# Substitutions in a minibinder against a Bacteroidota clan AA aspartic protease

The target is a clan AA aspartic protease from Bacteroidota.

Target sequence: MGQVHAEIEIVNGEDVIQAQRGNLDIDEIKRIRITALVDTGAMHLSINENIQEYLQLPVIDSRRFQMANGKAIECLVVFPVTVHFQNRQANCSAVVLPGDAEPLLGVIPMEDMDVLIDPVRQELVVNPKHPDYAMHRI

Starting binder: QDEYERIYLRFFERQEELWERVKERYGERFDDDDDEDGDDDDDEADIRFALFGFDYEDFLEAIKNYLESLLR

Co-folded model of the target and the binder:
Amino acid sequence: MGQVHAEIEIVNGEDVIQAQRGNLDIDEIKRIRITALVDTGAMHLSINENIQEYLQLPVIDSRRFQMANGKAIECLVVFPVTVHFQNRQANCSAVVLPGDAEPLLGVIPMEDMDVLIDPVRQELVVNPKHPDYAMHRI
Amino acid sequence: QDEYERIYLRFFERQEELWERVKERYGERFDDDDDEDGDDDDDEADIRFALFGFDYEDFLEAIKNYLESLLR
Repeated sequence: MGQVHAEIEIVNGEDVIQAQRGNLDIDEIKRIRITALVDTGAMHLSINENIQEYLQLPVIDSRRFQMANGKAIECLVVFPVTVHFQNRQANCSAVVLPGDAEPLLGVIPMEDMDVLIDPVRQELVVNPKHPDYAMHRI
Repeated sequence: QDEYERIYLRFFERQEELWERVKERYGERFDDDDDEDGDDDDDEADIRFALFGFDYEDFLEAIKNYLESLLR
């Protein structure tokens, strides 16, 4: 097999901000735990329409692109999305894939969280050089 | 107040930083023109390539436009 999956939590980032401002109760922040395919060949966080519908993530754009089979699809872009993995957090945008497509965790959110694939264990892990918090050069 | 604006501006600036680091780390490997792998039994990989063709600079522009609409 060779696929790496990770358990992550997807949180509506606007809900987080509104809760901080006192406009939303903390227990009303929409969130969901999912399994995502960790894919270093993908750039973006991708979720699906079912997750989007549940979380009500803010839609900021709609983009059309061509799939390898020649078909065009239109995908929503959502922002802000908060992602939690172990002691790490990212705030990013996401692409909404059709239906119940498997969510993807791409390199942008991985870089934000300072997480890596451990090639021996085939697991997503926090960067062992910075176990307590994300650290990035420059 | 300014705190809301600062949070969103910080998110955008973070996305720009991440883009630069991803380009340095991966050498823009998300550009298919340079690499022809002949082994091709992956329908799921094909879907990921199509989504990969959505340029991250387009994402940055979408976020910027959204922030401008919020902050005037």

All structures and outcomes here come from model predictions, and none has been measured experimentally.

## F30A

When F30A is introduced into the starting binder, predicted binding holds steady. F30, in helix 1, rests against target A42, M43 and V107, whereas alanine keeps no lasting contact. The ring therefore seems dispensable, but with nothing gained, the starting binder remains the working design.

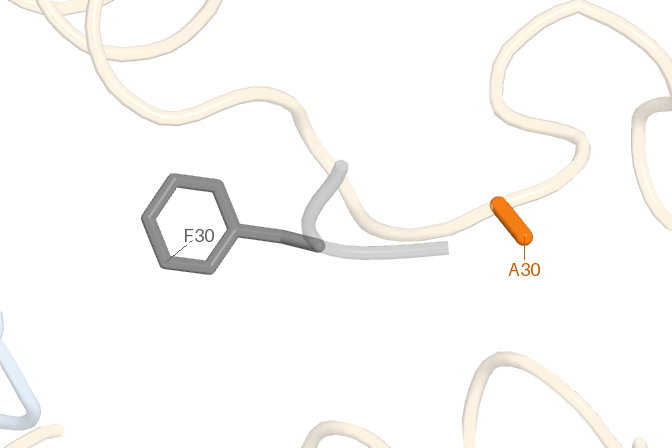
F30A, with the old binder overlaid on the new pose and no target residue close enough to draw; close-ups show old side chains in gray, new ones in orange and target residues in blue. Throughout, dashed lines are the polar contacts of just the one model drawn; the description keeps to bonds found in a majority of the models.

## F54I

Here F54I is examined, and computed binding is essentially unaffected. F54, in the loop before helix 3, touches target H44, R63 and V77. The smaller isoleucine gives these up at no apparent cost, so a residue at the interface need not be essential to it. F54 stays.

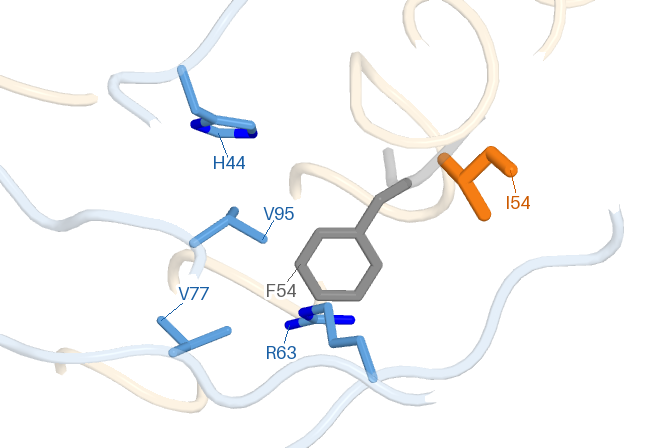
F54I beside target H44, R63, V77 and V95.

## Y8L

In the Y8L mutant, the predicted interaction is strengthened. Y8, in helix 1, hydrogen-bonds to target E14 and touches I17, F79 and P80. Leucine keeps only F79 and P80, suggesting that a compact hydrophobe suits this nonpolar patch better than a large ring with a hydroxyl. Binder E3 also gains a salt bridge to target R21, which may contribute, while binder Y4 and R48 lose some packing. Y8L enters the working design.

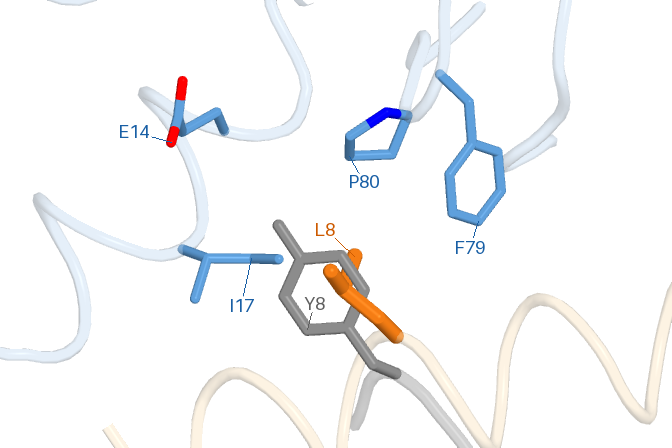
Y8L with target E14, I17, F79 and P80.

## Q15F

With Q15F, predicted binding declines sharply. Q15, in helix 1, hydrogen-bonds to the backbone of target N91 and lies against C92. The mutant cannot be placed reliably on the target, so its contacts are unknown. Phenylalanine is bulkier and cannot make that hydrogen bond, either of which could be responsible. Q15 is retained.

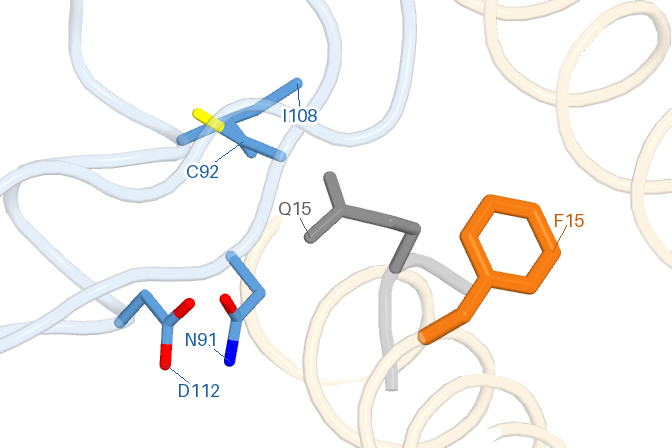
Q15F with target N91, C92, I108 and D112.

## L8I and L51F

Next come L8I and L51F together, and modelled binding is diminished. The beta-branched I8 touches target I17 instead of F79 and P80. In helix 2, L51 only grazes target H44 and L104, and the larger F51 finds no stable partner. The binder shifts, losing the E3 salt bridge to target R21 and the Y4 hydrogen bond to target E14, although its Y66 now bonds to E14. Neither substitution can be blamed individually, and both are dropped.

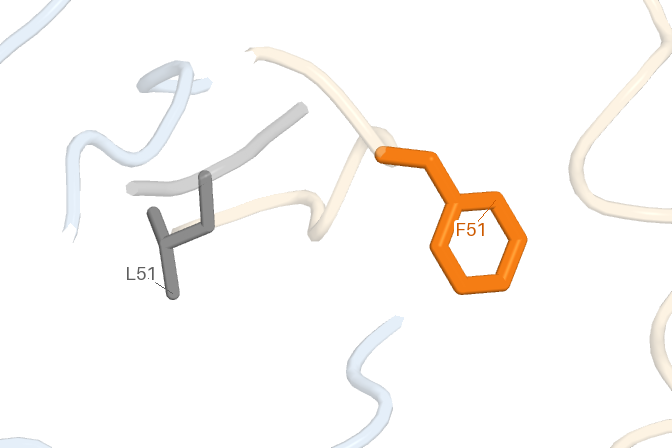
L51F, with the old binder overlaid on the new pose and no target residue near enough to show.

## R14L

In the R14L mutant, the predicted interaction is greatly weakened. Binder R14, in helix 1, forms a salt bridge with target D112. With leucine there, no dependable bound arrangement emerges. Leucine has neither arginine's charge nor its reach, so this ion pair probably helps locate the helix. R14 stays.

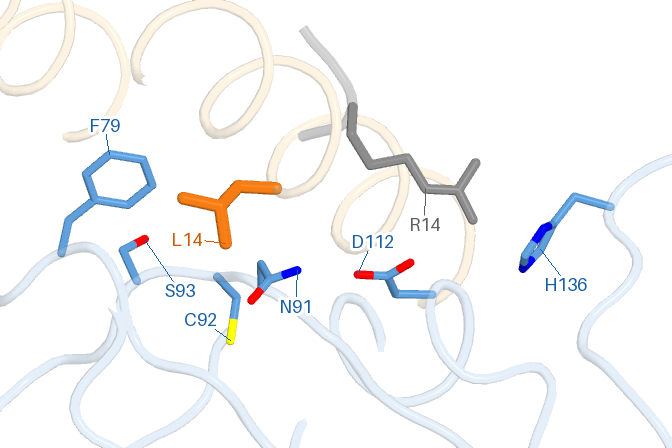
R14L overlaid on the earlier design's pose, with target F79, N91, C92, S93, D112 and H136.

## D58L

When D58L goes into the working design, predicted binding barely changes. D58, in helix 3, makes a backbone-mediated hydrogen bond with target R63, while leucine merely brushes that residue. The aspartate apparently contributes little, and a hydrophobe offers nothing more. The substitution is not kept.

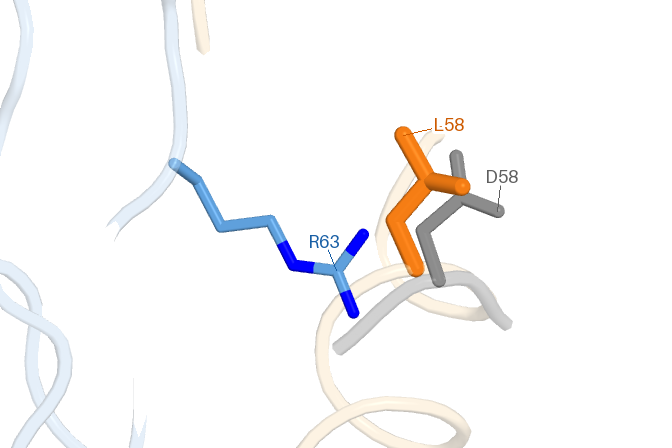
D58L next to target R63.

## R25K and I63V

The pair R25K and I63V leaves computed binding largely unaffected. In helix 1, lysine preserves arginine's salt bridge to target E111. In helix 3, valine reaches target I60 and F79 just as isoleucine does. Both substitutions conserve the chemistry and the partners, which fits the outcome. Neither is adopted.

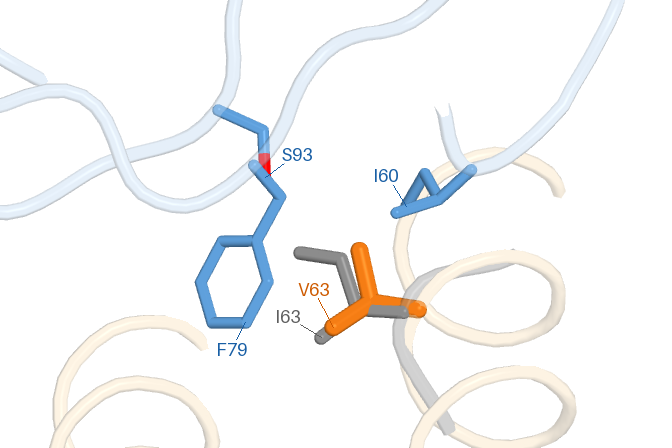
I63V with target I60, F79 and S93.

## F12T

In the F12T mutant, the modelled interaction is weakened. F12, in helix 1, only skims target F79, and threonine has no persistent contact. Yet the binder moves, and its Y4 loses target E14 and I17 while new contacts form at target T40 and A68. The small direct loss hardly explains this. Perhaps F12 supports the binder's own fold, or threonine's low helix propensity matters. F12 is retained.

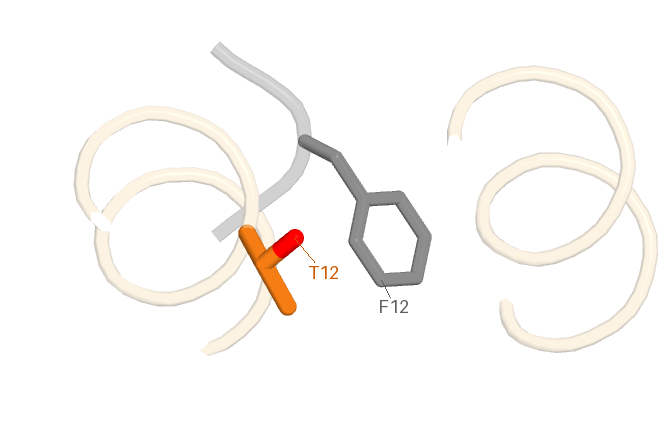
F12T, with no target residue within drawing distance.

## D58E and A62I

When D58E and A62I are introduced into helix 3, predicted binding improves. Glutamate, one carbon longer than aspartate, forms a salt bridge with target R63 in place of the earlier hydrogen bond. A62 touches only target D61, whereas isoleucine spreads across I60, D61, R63 and V77, and binder I63 gives up its contact with I60. Charge pairing and fuller coverage of these strand residues are both plausible causes, and this mutant cannot separate them. Both join the working design.

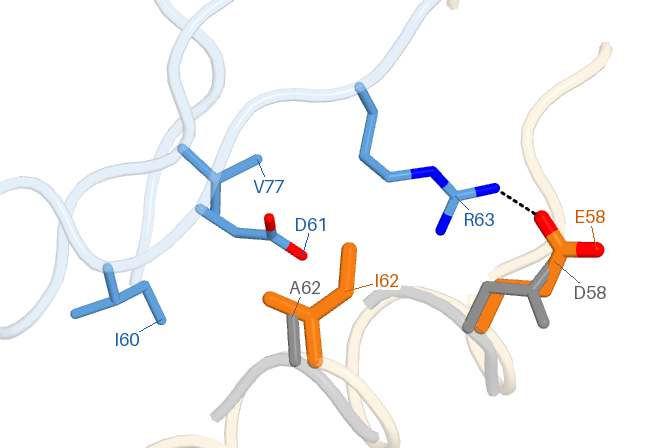
A62I and D58E against target I60, D61, R63 and V77.

## R14S and R48M

Here R14S and R48M are tested together, and computed binding is severely diminished. Binder R14 pairs with target D112 and touches H136, despite lying near the like-charged R137. R48, in helix 2, pairs with target D39. The mutant removes both salt bridges and has no trustworthy docked structure. Given R14L, losing R14 could be enough, so the importance of R48 remains open. Both arginines stay.

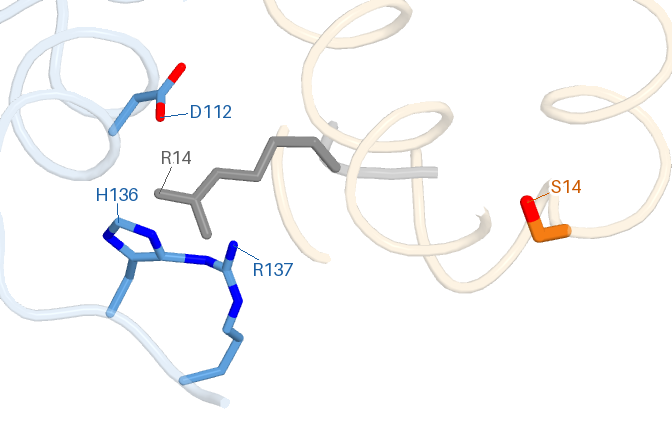
R14S overlaid on the earlier design's pose, with target D112, H136 and R137.

## Q15E and V22A

In the mutant combining Q15E and V22A, the predicted interaction is much weakened. E15 hydrogen-bonds to target S93, abandoning glutamine's contacts with the N91 backbone and C92. Further along helix 1, V22 nestles among target M43, V107, I108 and E111, but alanine reaches only V107. Binder R29 also loses its bond to the target T40 backbone. Nearby binder residues W19, R25 and Y26 gain packing, apparently too little to compensate. Either substitution could contribute, and neither is kept.

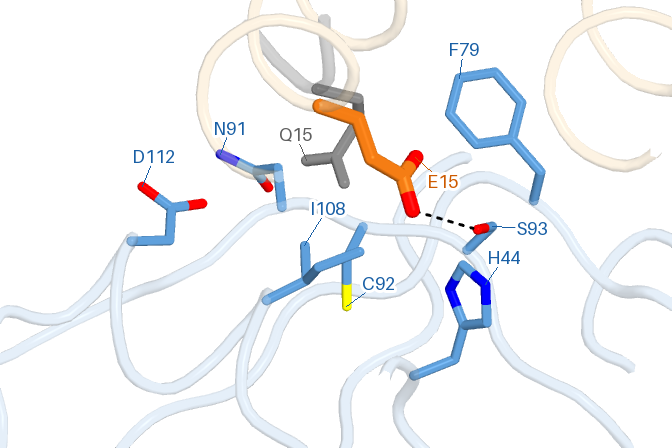
Q15E with target H44, F79, N91, C92, S93, I108 and D112.

## F59M

With F59M, predicted binding improves. F59, in helix 3, meets target H44, V77, S93, A94 and V95, and methionine retains only H44, V77 and S93. Elsewhere, binder F11 gains target I17 and binder V22 loses target M43. The amount of contact does not explain the gain, but a flexible side chain may settle here more easily than a rigid ring. F59M is carried forward.

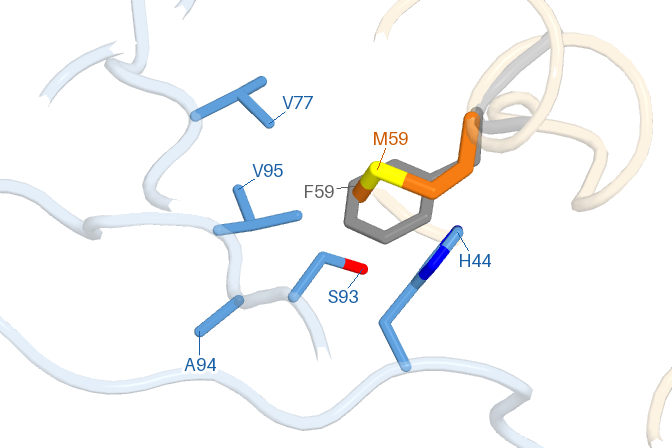
F59M with target H44, V77, S93, A94 and V95.

## F11M and I63M

Next are F11M and I63M, which leave modelled binding about level. In helix 1, M11 covers the same target residues as phenylalanine: I17, F79, P80 and N91. In helix 3, M63 keeps target F79 and adds S93. Position 11 thus seems able to do its job without an aromatic ring. The working design is unchanged.

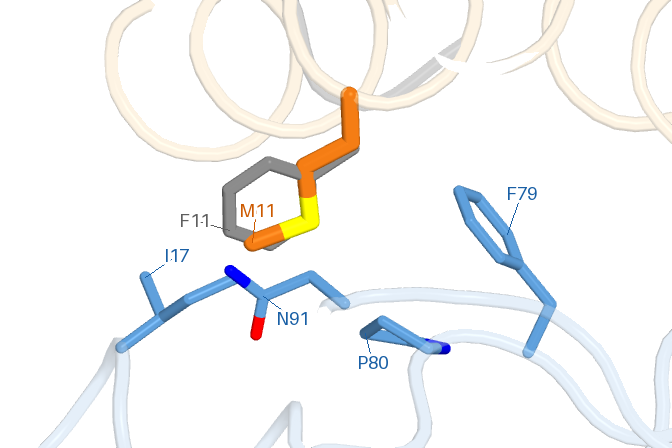
F11M with target I17, F79, P80 and N91.

## D46E and I63M

In the D46E and I63M mutant, the predicted interaction is preserved. Loop residue D46 scarcely reaches target M67, while the longer glutamate lies against M67 and A68 and hydrogen-bonds to the A68 backbone. M63 again adds target S93, and binder Y4 loses its bond to target E14. The added contacts bring no net benefit, so neither substitution is adopted.

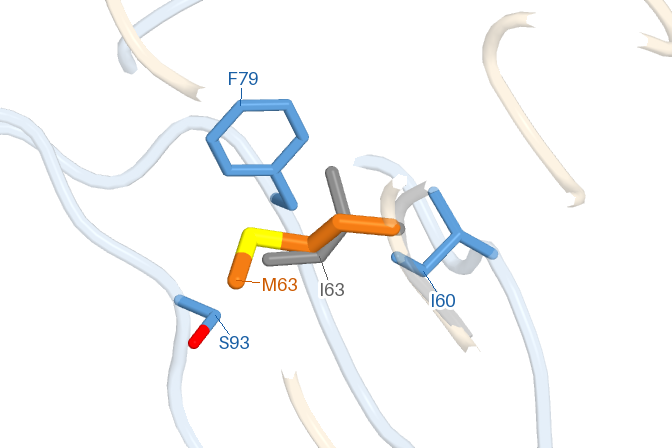
I63M with target I60, F79 and S93.

## L71A

When L71A is introduced, predicted binding holds steady. At this position near the end of helix 3, neither leucine nor alanine engages the target consistently, which fits the outcome. Small rearrangements elsewhere, such as binder A50 trading target M67 for F65, have no evident effect. L71 stays.

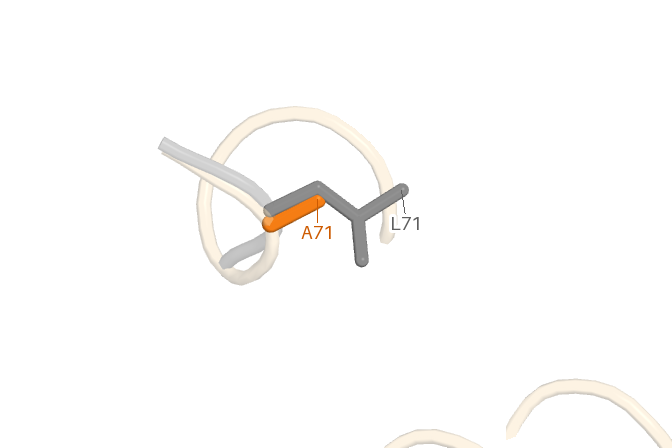
L71A, with no target residue close enough to draw.

## E36K

The charge reversal E36K leaves computed binding practically unaffected. The position lies in the binder's acidic loop, and neither side chain has a lasting target partner. Binder Y4 again loses its hydrogen bond to target E14, suggesting that this bond is expendable. E36 is retained.

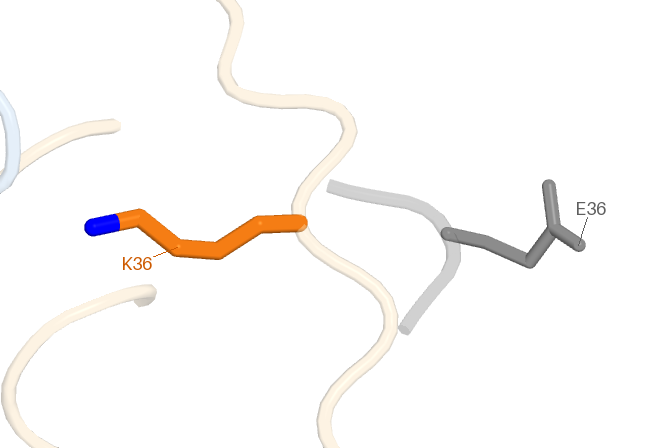
E36K, with the old binder overlaid on the new pose and no target residue near enough to show.

## I63M

With I63M alone, the predicted interaction is preserved. Methionine keeps target F79 and extends to S93, while binder L18 loses target I108 amid other small changes. This agrees with the paired mutants: position 63 appears to accept several hydrophobic shapes without a clear preference. I63 stays.

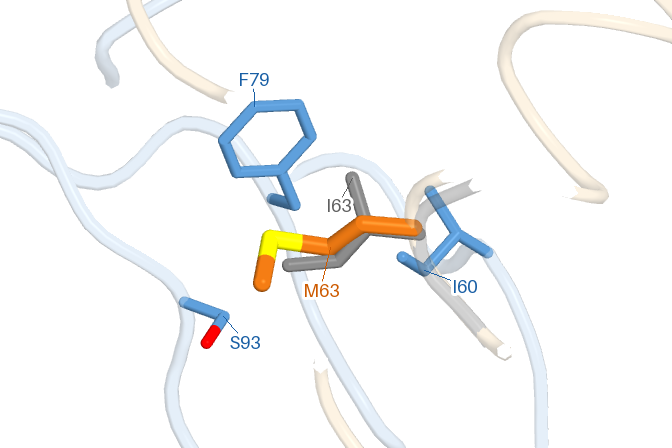
I63M beside target I60, F79 and S93.

## Q15E

When Q15E is introduced by itself, predicted binding declines. Glutamate still touches target C92, but exchanges the N91 backbone hydrogen bond for bonds to the backbone and side chain of S93. Unlike glutamine's amide, a carboxylate cannot donate a hydrogen bond, and it is costly to bury. Since Q15F also lacks a donor, the N91 bond probably matters. The drop is smaller than with Q15E and V22A together, hinting that V22A adds harm, although the backgrounds differ by F59M. Q15 is retained.

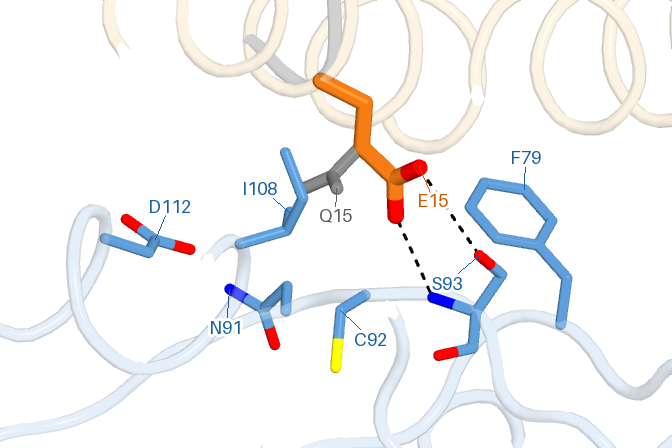
Q15E with target F79, N91, C92, S93, I108 and D112.

## The final design

The best design carries Y8L, D58E, F59M and A62I. Its predicted binding is far better than the starting binder's, and its interface is modelled with confidence.

Final sequence: QDEYERILLRFFERQEELWERVKERYGERFDDDDDEDGDDDDDEADIRFALFGFDYEEMLEIIKNYLESLLR

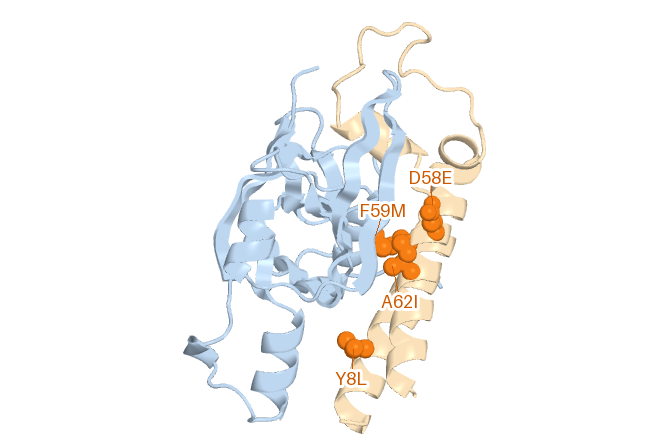
The final complex, with the target in pale blue, the binder in pale orange and side chains that differ from the start as orange spheres.

## What this target wants from a binder

In helix 1, the predictions favor an arginine at position 14 to pair with target D112, and a glutamine at 15 to bond with the target N91 backbone. They also favor leucine at 8 against target F79 and P80, phenylalanine or methionine at 11, and probably valine at 22 against target V107 and I108. Either arginine or lysine at 25 serves target E111.

In helix 3, they favor methionine over phenylalanine at 59, facing target H44, V77 and S93. Glutamate at 58 and isoleucine at 62 are favored as a pair, supplying a salt bridge to target R63 and hydrophobic cover over I60 and V77. Position 63 accepts isoleucine, valine or methionine against target F79.

The predictions argue against removing R14, replacing Q15 with an aromatic or acidic residue, putting threonine at 12, or combining L8I with L51F. The substitutions tried at binder positions 30, 36, 46, 54 and 71 make little difference. Overall, the predictions favor preserving the polar anchors and fitting hydrophobic side chains to their sites over simply adding contacts.